The target is an acyl-CoA dehydrogenase from Streptococcus. Its binding site combines helices and loops into a surface of exposed hydrophobic side chains bordered by charged ones. The binder is a 73-residue minibinder. All structures and effects on binding described here come from computational prediction, not from experiment.

Target sequence: MFHEQLTEDVSHYTRNHLAGKAREYDNSQTFPEEFWQYLSKELRLFDYLITKDPQPRSFRTFLESIRIISKEFASLGSILLTQGIYAIWTLDQFGTNSQKEKYLDSLLSGEQLGGFAFSEEDIRLKKELPHTLALQTEAGWMLTGKKHMVSNANLADFLLVFARTKHLDGQEGTGIFIVNPHQEGVTVGQAIEKHGVKAMPIAPISFNNVQLEADSLLGNRFDAVDILAQVLVKMRLVISAQALGIAEGVFKKGLDYSKLKRGFGKRPIDVSVNQFKFSEIEMKLAACKAYYHEYISGSMIDDRCASMLKLLTTSTAQEVAEEVVRITGAYSFIADNDIERYVNDAKVTGLYGGSMDSLKRNIAQIWLED

Starting binder: SRLTPDQAFRMADAMLNQLDDPDATDEELAELQAIYFGPANAKRIMDVARRTKGKSREERRQALMKLIMEILG

Structure prediction before any mutation:
Amino acid sequence: MFHEQLTEDVSHYTRNHLAGKAREYDNSQTFPEEFWQYLSKELRLFDYLITKDPQPRSFRTFLESIRIISKEFASLGSILLTQGIYAIWTLDQFGTNSQKEKYLDSLLSGEQLGGFAFSEEDIRLKKELPHTLALQTEAGWMLTGKKHMVSNANLADFLLVFARTKHLDGQEGTGIFIVNPHQEGVTVGQAIEKHGVKAMPIAPISFNNVQLEADSLLGNRFDAVDILAQVLVKMRLVISAQALGIAEGVFKKGLDYSKLKRGFGKRPIDVSVNQFKFSEIEMKLAACKAYYHEYISGSMIDDRCASMLKLLTTSTAQEVAEEVVRITGAYSFIADNDIERYVNDAKVTGLYGGSMDSLKRNIAQIWLED
Amino acid sequence: SRLTPDQAFRMADAMLNQLDDPDATDEELAELQAIYFGPANAKRIMDVARRTKGKSREERRQALMKLIMEILG
């Protein structure tokens, strides 16, 4: 079910409160607390990621909200989608009833921020298990390892951690562990310097013999590779929504800028090459948007289709942003029109949710079978 | 107002990307520069672009940086 009223409220808030605000938060790398509280607590945006009897889950409503927000403020979109999919959806889908009772309400309200630590330096997850290790003990688990690039790391109060498991009976597997990142043995590193999505912190996290209770194991499951695979499909969809939003936002900014009469009599849009370039990128954007809407309206939510959508939307966002910079040229740096931020934000959407080659391999897999 | 060397570098790089657009004619490029910088400065920009054609990107960027500093510095 799609909730038009929520997306209308998100659109109204974005236009009236977010527009023009992203650059200051990105430049200072400051968490946008006011906007976060309104979207999470007043609008209850995250409630649409869960089923509340009698209200069914509306993943489409969440995707559209991320697209709308990301038109103006991609970093806020990234903080929201990390909370929504990595923390909330994952806990709701795979957590025990006890785990959900303990954590879900504070995540839904935005009172606690969450993240998911899974990637490691020098690990090819297709071929190798994570080096991060959870050793079973009589009291629960002991976690040791390092995660490389954790979204929301410096904001998180709730952390999911992907680890190899070694059990008391000698069995091995993979698990996802609920960790308080403020507890003894957990070290959150400095946020990395980056050029895009700057208001969302990304940092390494280290675990030095962290003591965890037995019920910290998400869903009591030891097949976390499968859980992670399902989470990453959802992340590809929400990142696709964000990338489309970035593309729509930079297109509008570029076009509005190009319609302004300059002190030398003409508008940049009056030159034929610019008319042709805007026509071509609008055509590509329209096709991208049509595929996105067809996908999110249907039941085609598998890894292959999600991979195609993510490739299309992120490549389109990068192409549109770069072409808008080319259209606006050197003068855009004098006018300070905030378009360069979009180029950098679009590049980030291409870097997470799966490498370009990994997504192409996913698409090709069906061709290689029989 | 004054440009930093870093601002001049970034502007020159963006200008070069626009001037090297395979889809644009020299007339269209000159018109765009005239819209932004005026017709006299557009002629100077297009002259530098023409004189530096075939040189390395660094050489071409340095020539445009010098001109940008003269126009805006």

Residues numbered up to 73 belong to the binder, and those from 257 upward to the target. Initially, the binder's first helix lies against target Arg326, Ala330 and Phe333, while its second meets Lys266, Pro268, Val271 and Tyr331. Each variant is made from, and compared with, the incumbent, the best design so far.

## Variant 1

D23S+A34M is predicted to leave binding about the same, so the incumbent stays. Loop residue Asp23 forms a salt bridge with target Lys277, whereas serine only grazes Lys277 and Val273. On the second helix, Met34 rests against Phe264, which alanine scarcely reaches. The loss and gain may cancel, or both may be minor.

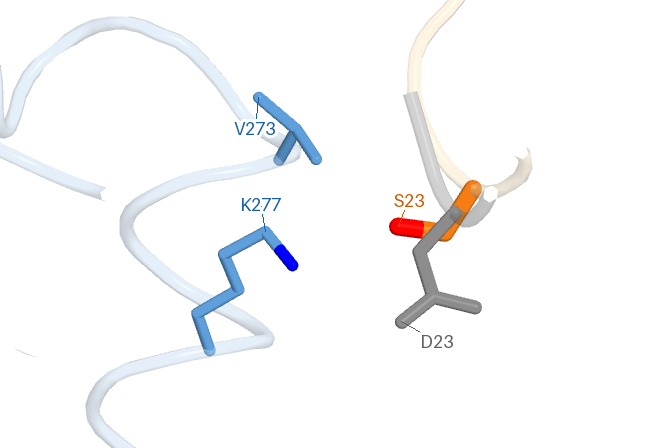
D23S beside target Val273 and Lys277, with the old side chain gray, the new one orange and target residues blue. Here and below, any dashes link polar atoms that lie close in one sampled model; the text counts only contacts that most of the models share.

## Variant 2

E31L+I35E is predicted to impair binding severely and is discarded. On the second helix, Glu31 pairs with target Lys266, and Ile35 nestles among Arg262, Lys266, Arg267 and Pro268. The variant cannot be placed reliably, so its contacts are unknown. Leucine cannot form the salt bridge, and glutamate may suit these basic residues poorly if position 35 meets mainly their hydrocarbon stems.

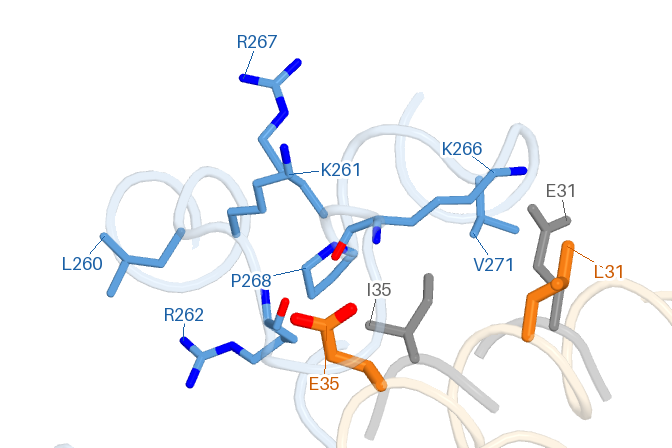
I35E and E31L laid onto the earlier design's pose, near target Arg262, Lys266, Arg267, Pro268 and Val271.

## Variant 3

With M15L+E28L+E31Q, the prediction is impaired binding, and the incumbent stands. Met15 ordinarily covers target Ala330, while Glu28 touches Val271 and hydrogen-bonds to the Val273 backbone. Leucine at 28 cannot supply that bond, and glutamine at 31 lacks the charge that complements Lys266. Either could matter, but the variant's position on the target is too uncertain to tell.

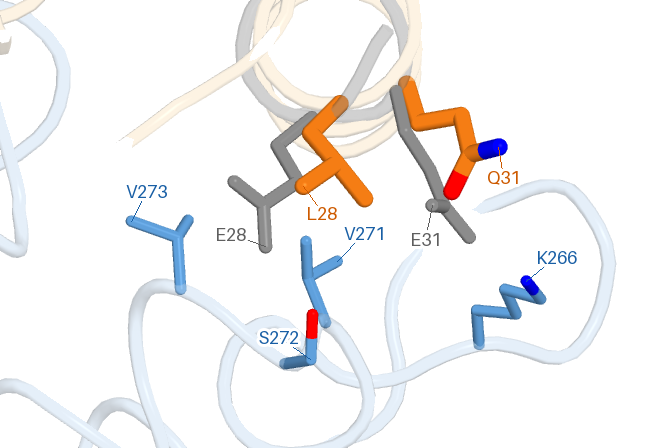
E28L and E31Q near target Lys266, Val271, Ser272 and Val273.

## Variant 4

R10M+L72I makes no appreciable difference to predicted binding and is not retained. On the first helix, Met10 keeps arginine's contact with target Phe333 but gives up the salt bridge to Glu340. On the fourth, Ile72 meets Ile334 as leucine does. The bridge appears dispensable in this setting, perhaps because exposed ion pairs compete with water.

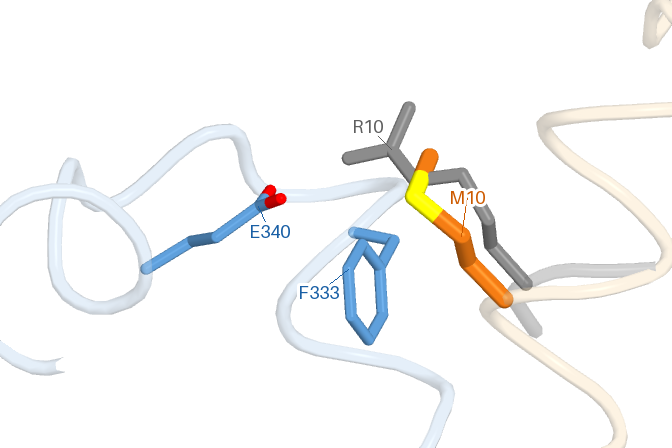
R10M beside target Phe333 and Glu340.

## Variant 5

E28Q+G38E is predicted to impair binding, leaving the incumbent in place. Gln28 removes the charge from a side chain that bonds to the target's Val273 backbone. Glu38 replaces a loop glycine that just brushes Phe264, and may crowd or strain the turn. No dependable arrangement of the complex emerges to test either explanation.

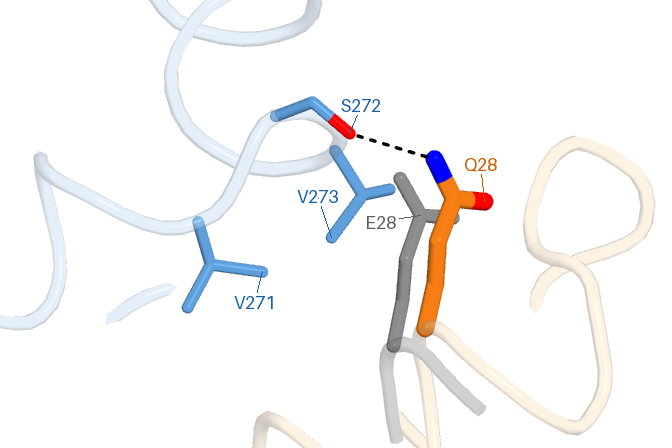
E28Q near target Val271, Ser272 and Val273.

## Variant 6

L32Y+Y36Q is set aside because it is predicted to impair binding. Both changes lie on the second helix, where Leu32 contacts target Val271 and Asn274, and Tyr36 contacts Tyr257, Pro268 and Tyr331. The variant's placement is again uncertain. A ring at 32 may be too bulky, or glutamine may fit poorly at 36.

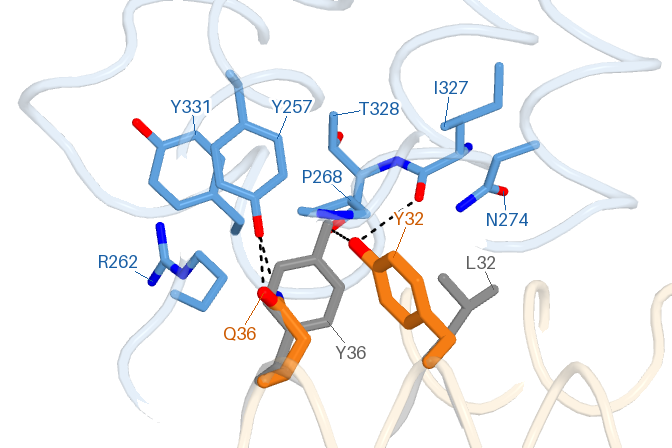
Y36Q and L32Y among target Tyr257, Pro268, Asn274 and Tyr331.

## Variant 7

Predicted binding is essentially unchanged by R10Y+F37I, and the incumbent remains. Tyr10 keeps contact with target Phe333 without the Glu340 bridge. Ile37 still meets Tyr331 but, unlike phenylalanine, misses Ile334. Leu72 also leaves Ile334, while Leu3 reaches it and Met11 shifts from Phe333 to Tyr331. The hydrophobic contacts seem to be redistributed with little net effect.

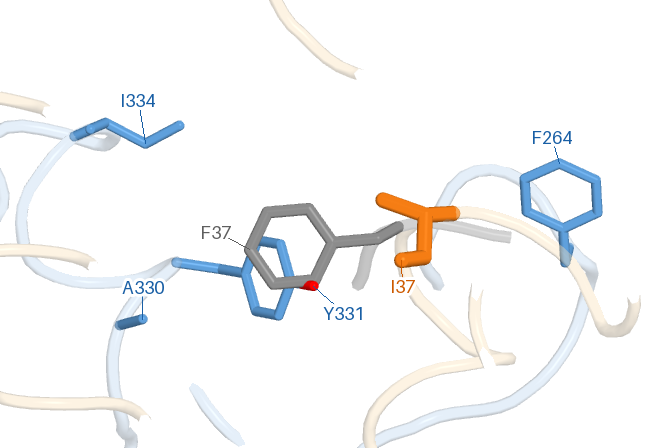
F37I near target Phe264, Ala330, Tyr331 and Ile334.

## Variant 8

N17M+L72F is predicted to improve binding and becomes the incumbent. On the first helix, Asn17 offers only a backbone hydrogen bond with target Arg326. Methionine keeps it and lays its flexible side chain along Glu322, Val325 and Arg326. Phe72 preserves the Ile334 contact, Ala14 reaches Gly329, and Tyr36 gains a bond to the Ile327 backbone. Greater burial of nonpolar surface is a plausible cause, though neither change is tested alone.

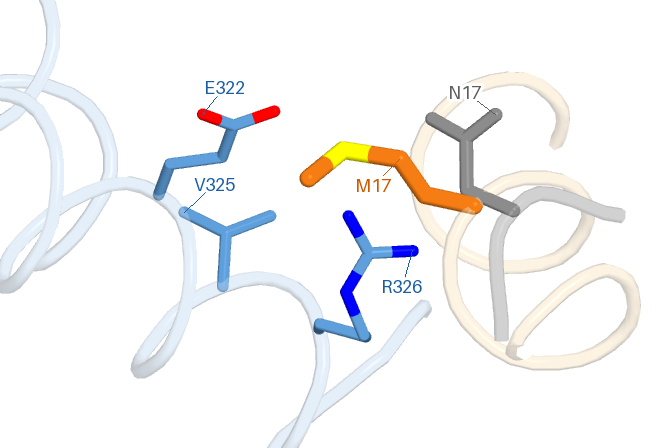
N17M beside target Glu322, Val325 and Arg326.

## Variant 9

F9R+D21R+Y36S is predicted to improve binding further, and all three changes carry forward. In the loop, Arg21 trades aspartate's salt bridge with target Lys277 for hydrogen bonds to Asn274 and the Val273 backbone, while still lying against Arg326. Asp23 loses its Lys277 bridge too, and Met17 its backbone bond. Ser36 retains Tyr331 but surrenders tyrosine's contacts with Pro268, Ile327 and Thr328. Position 9 has no lasting target contact either way. Arginine's reach may outweigh these losses, or the smaller serine may let the helices settle better.

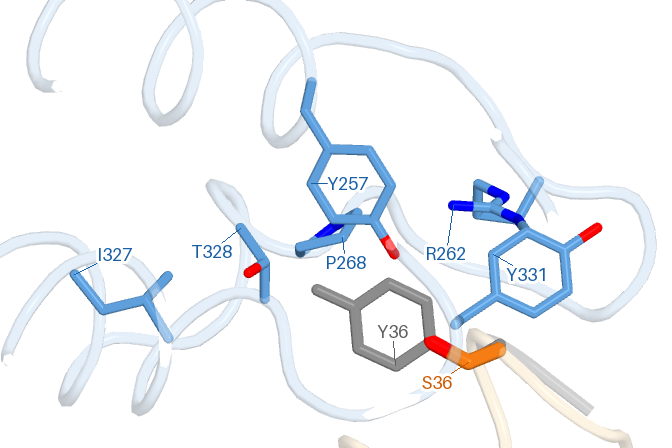
Y36S near target Pro268, Ile327, Thr328 and Tyr331.

## Variant 10

Q7L+D13N takes over as incumbent, since it is predicted to improve binding. Both changes sit on the first helix, at positions previously without persistent target contact. Leu7 now skims target Phe333, and Asn13 stays clear. Phe72 gains Tyr331, but Met11 loses Phe333, Phe37 loses Ala330 and Arg21 lies less closely against Val273. These contacts do not clearly explain the gain.

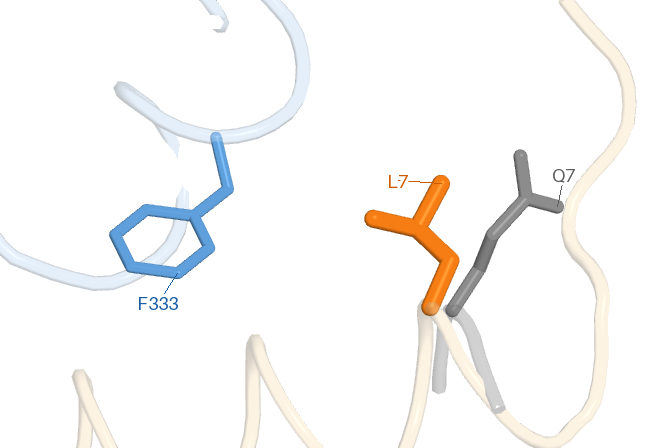
Q7L beside target Phe333.

## Variant 11

M11N+A14S is predicted to impair binding greatly and is dropped. Met11 covers target Ala330 and Ile334, whereas asparagine loses Ile334 and bonds to the Tyr331 backbone. Ser14 touches Gly329 instead of alanine's partner, Phe333. Arg10 also leaves Phe333, and Phe72 leaves Tyr331 and Ile334. Polar groups probably cost more to strip of water at this hydrophobic patch than the new bond repays.

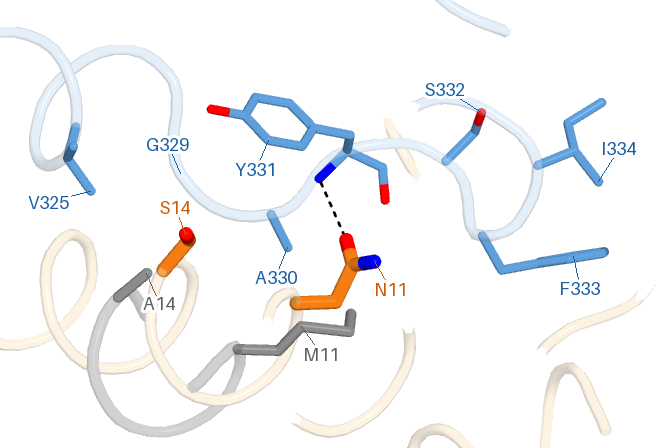
M11N and A14S near target Gly329, Ala330, Tyr331, Phe333 and Ile334.

## Variant 12

L7I+M11F+E28M is predicted to impair binding sharply, so the incumbent holds. Ile7 loses leucine's light touch on target Phe333. Phe11 adds Phe333 to methionine's partners, Met28 meets Val273 as glutamate does, and Phe72 loses Tyr331. The contacts do not account for so large a decline, although a rigid ring at 11 or a branched, helix-disfavoring residue at 7 could disturb the fit.

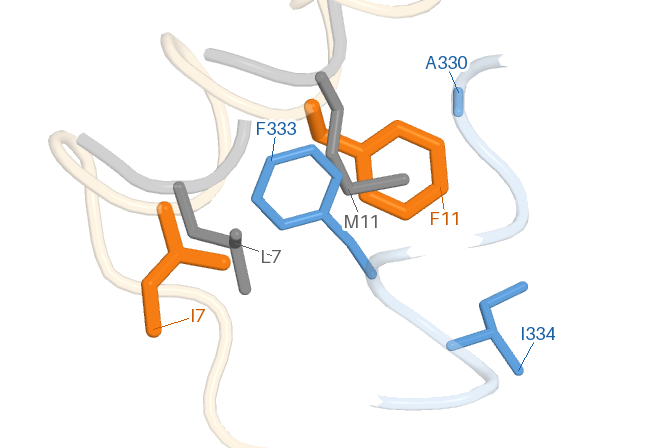
M11F and L7I near target Ala330, Phe333 and Ile334.

## Variant 13

For R10H+S36Y, predicted binding is strongly impaired, and neither change is kept. His10 stays on target Phe333 but replaces the Glu340 salt bridge with a hydrogen bond. Tyr36 extends beyond Tyr331 to Tyr257, Pro268, Thr328 and the Ile327 backbone, while Met17 loses Glu322 and Phe72 loses Tyr331. Earlier variants tolerate losing the bridge, which casts suspicion on tyrosine's bulk in this background without clearing histidine.

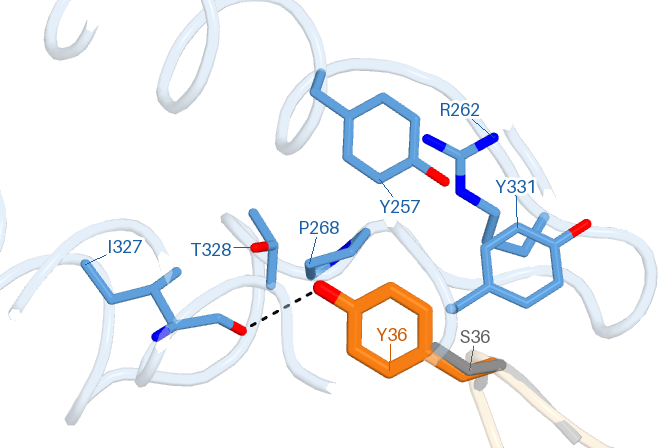
S36Y among target Tyr257, Pro268, Ile327, Thr328 and Tyr331.

## Variant 14

E31S+I35L is predicted to impair binding and is not adopted. Ser31 loses glutamate's salt bridge to target Lys266 and its contact with Val271. Leu35 keeps only Lys266, releasing Arg262, Arg267 and Pro268, and Phe72 again leaves Tyr331. Serine seems too short, and leucine, despite being an isomer of isoleucine, seems less well shaped for this loop.

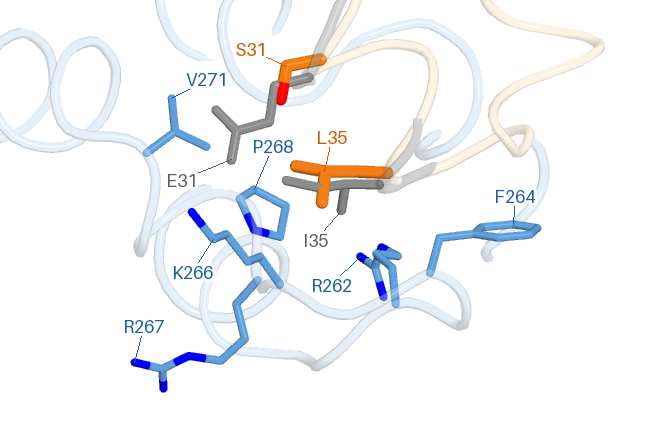
I35L and E31S near target Arg262, Lys266, Arg267, Pro268 and Val271.

## Variant 15

The prediction for R10E+F37W is impaired binding, so the incumbent is retained. Glu10 still touches target Phe333 but puts a like charge near Glu340. Trp37 spreads from Tyr331 onto Ala330 and Ile334, while Gln18 loses its bond to the Arg326 backbone and Phe72 loses Tyr331. Charge repulsion, crowding by the larger ring, or both may be responsible.

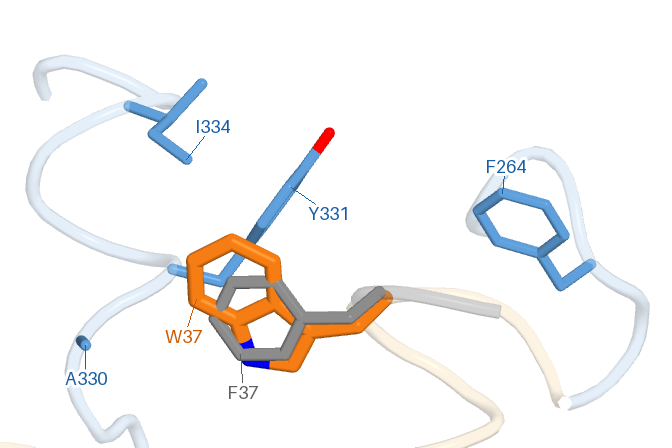
F37W near target Phe264, Ala330, Tyr331 and Ile334.

## What the target asks of a binder

The best design is variant 10, which carries Q7L+F9R+D13N+N17M+D21R+Y36S+L72F. It has a confidently modelled interface and is predicted to bind far better than the starting design.

Final binder: SRLTPDLARRMANAMLMQLDRPDATDEELAELQAISFGPANAKRIMDVARRTKGKSREERRQALMKLIMEIFG

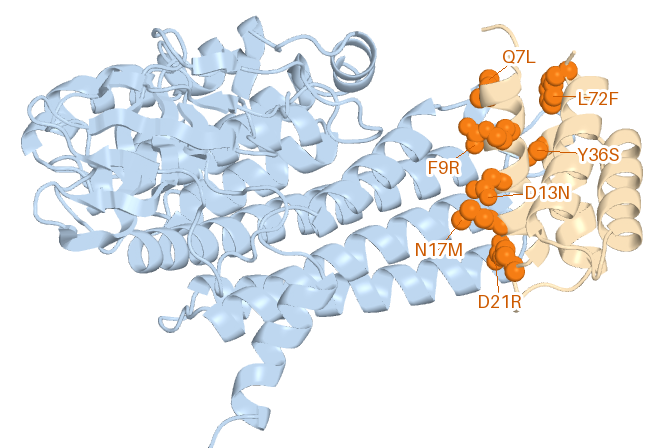
The final complex, with the target pale blue, the binder pale orange and side chains that differ from the start as orange spheres.

The predictions favor nonpolar cover for target Ala330, Tyr331, Phe333 and Ile334, supplied by binder Met11, Ala14, Met15, Phe37 and Phe72. Contact between Phe72 and Tyr331 disappears in every later variant with impaired predicted binding, though it may be a symptom of good fit rather than a cause.

Around target Arg326, they favor a long nonpolar side chain at binder position 17, with Gln18 bonding to the target backbone and Arg21 reaching Val273 and Asn274. At the target's basic loop, they favor Glu31 opposite Lys266 and the branched Ile35 against Pro268, with a small residue at 36 nearby. The Lys277 salt bridges appear expendable.

The predictions argue against polar residues at 11 and 14, an acid at 10 or 35, replacing Glu28 or Glu31, and extra aromatic bulk at 11, 32, 36 or 37. Because changes always come in groups, these preferences are inferences about combinations. Across them, side chains that fit the surface count for more than side chains that simply touch more of it.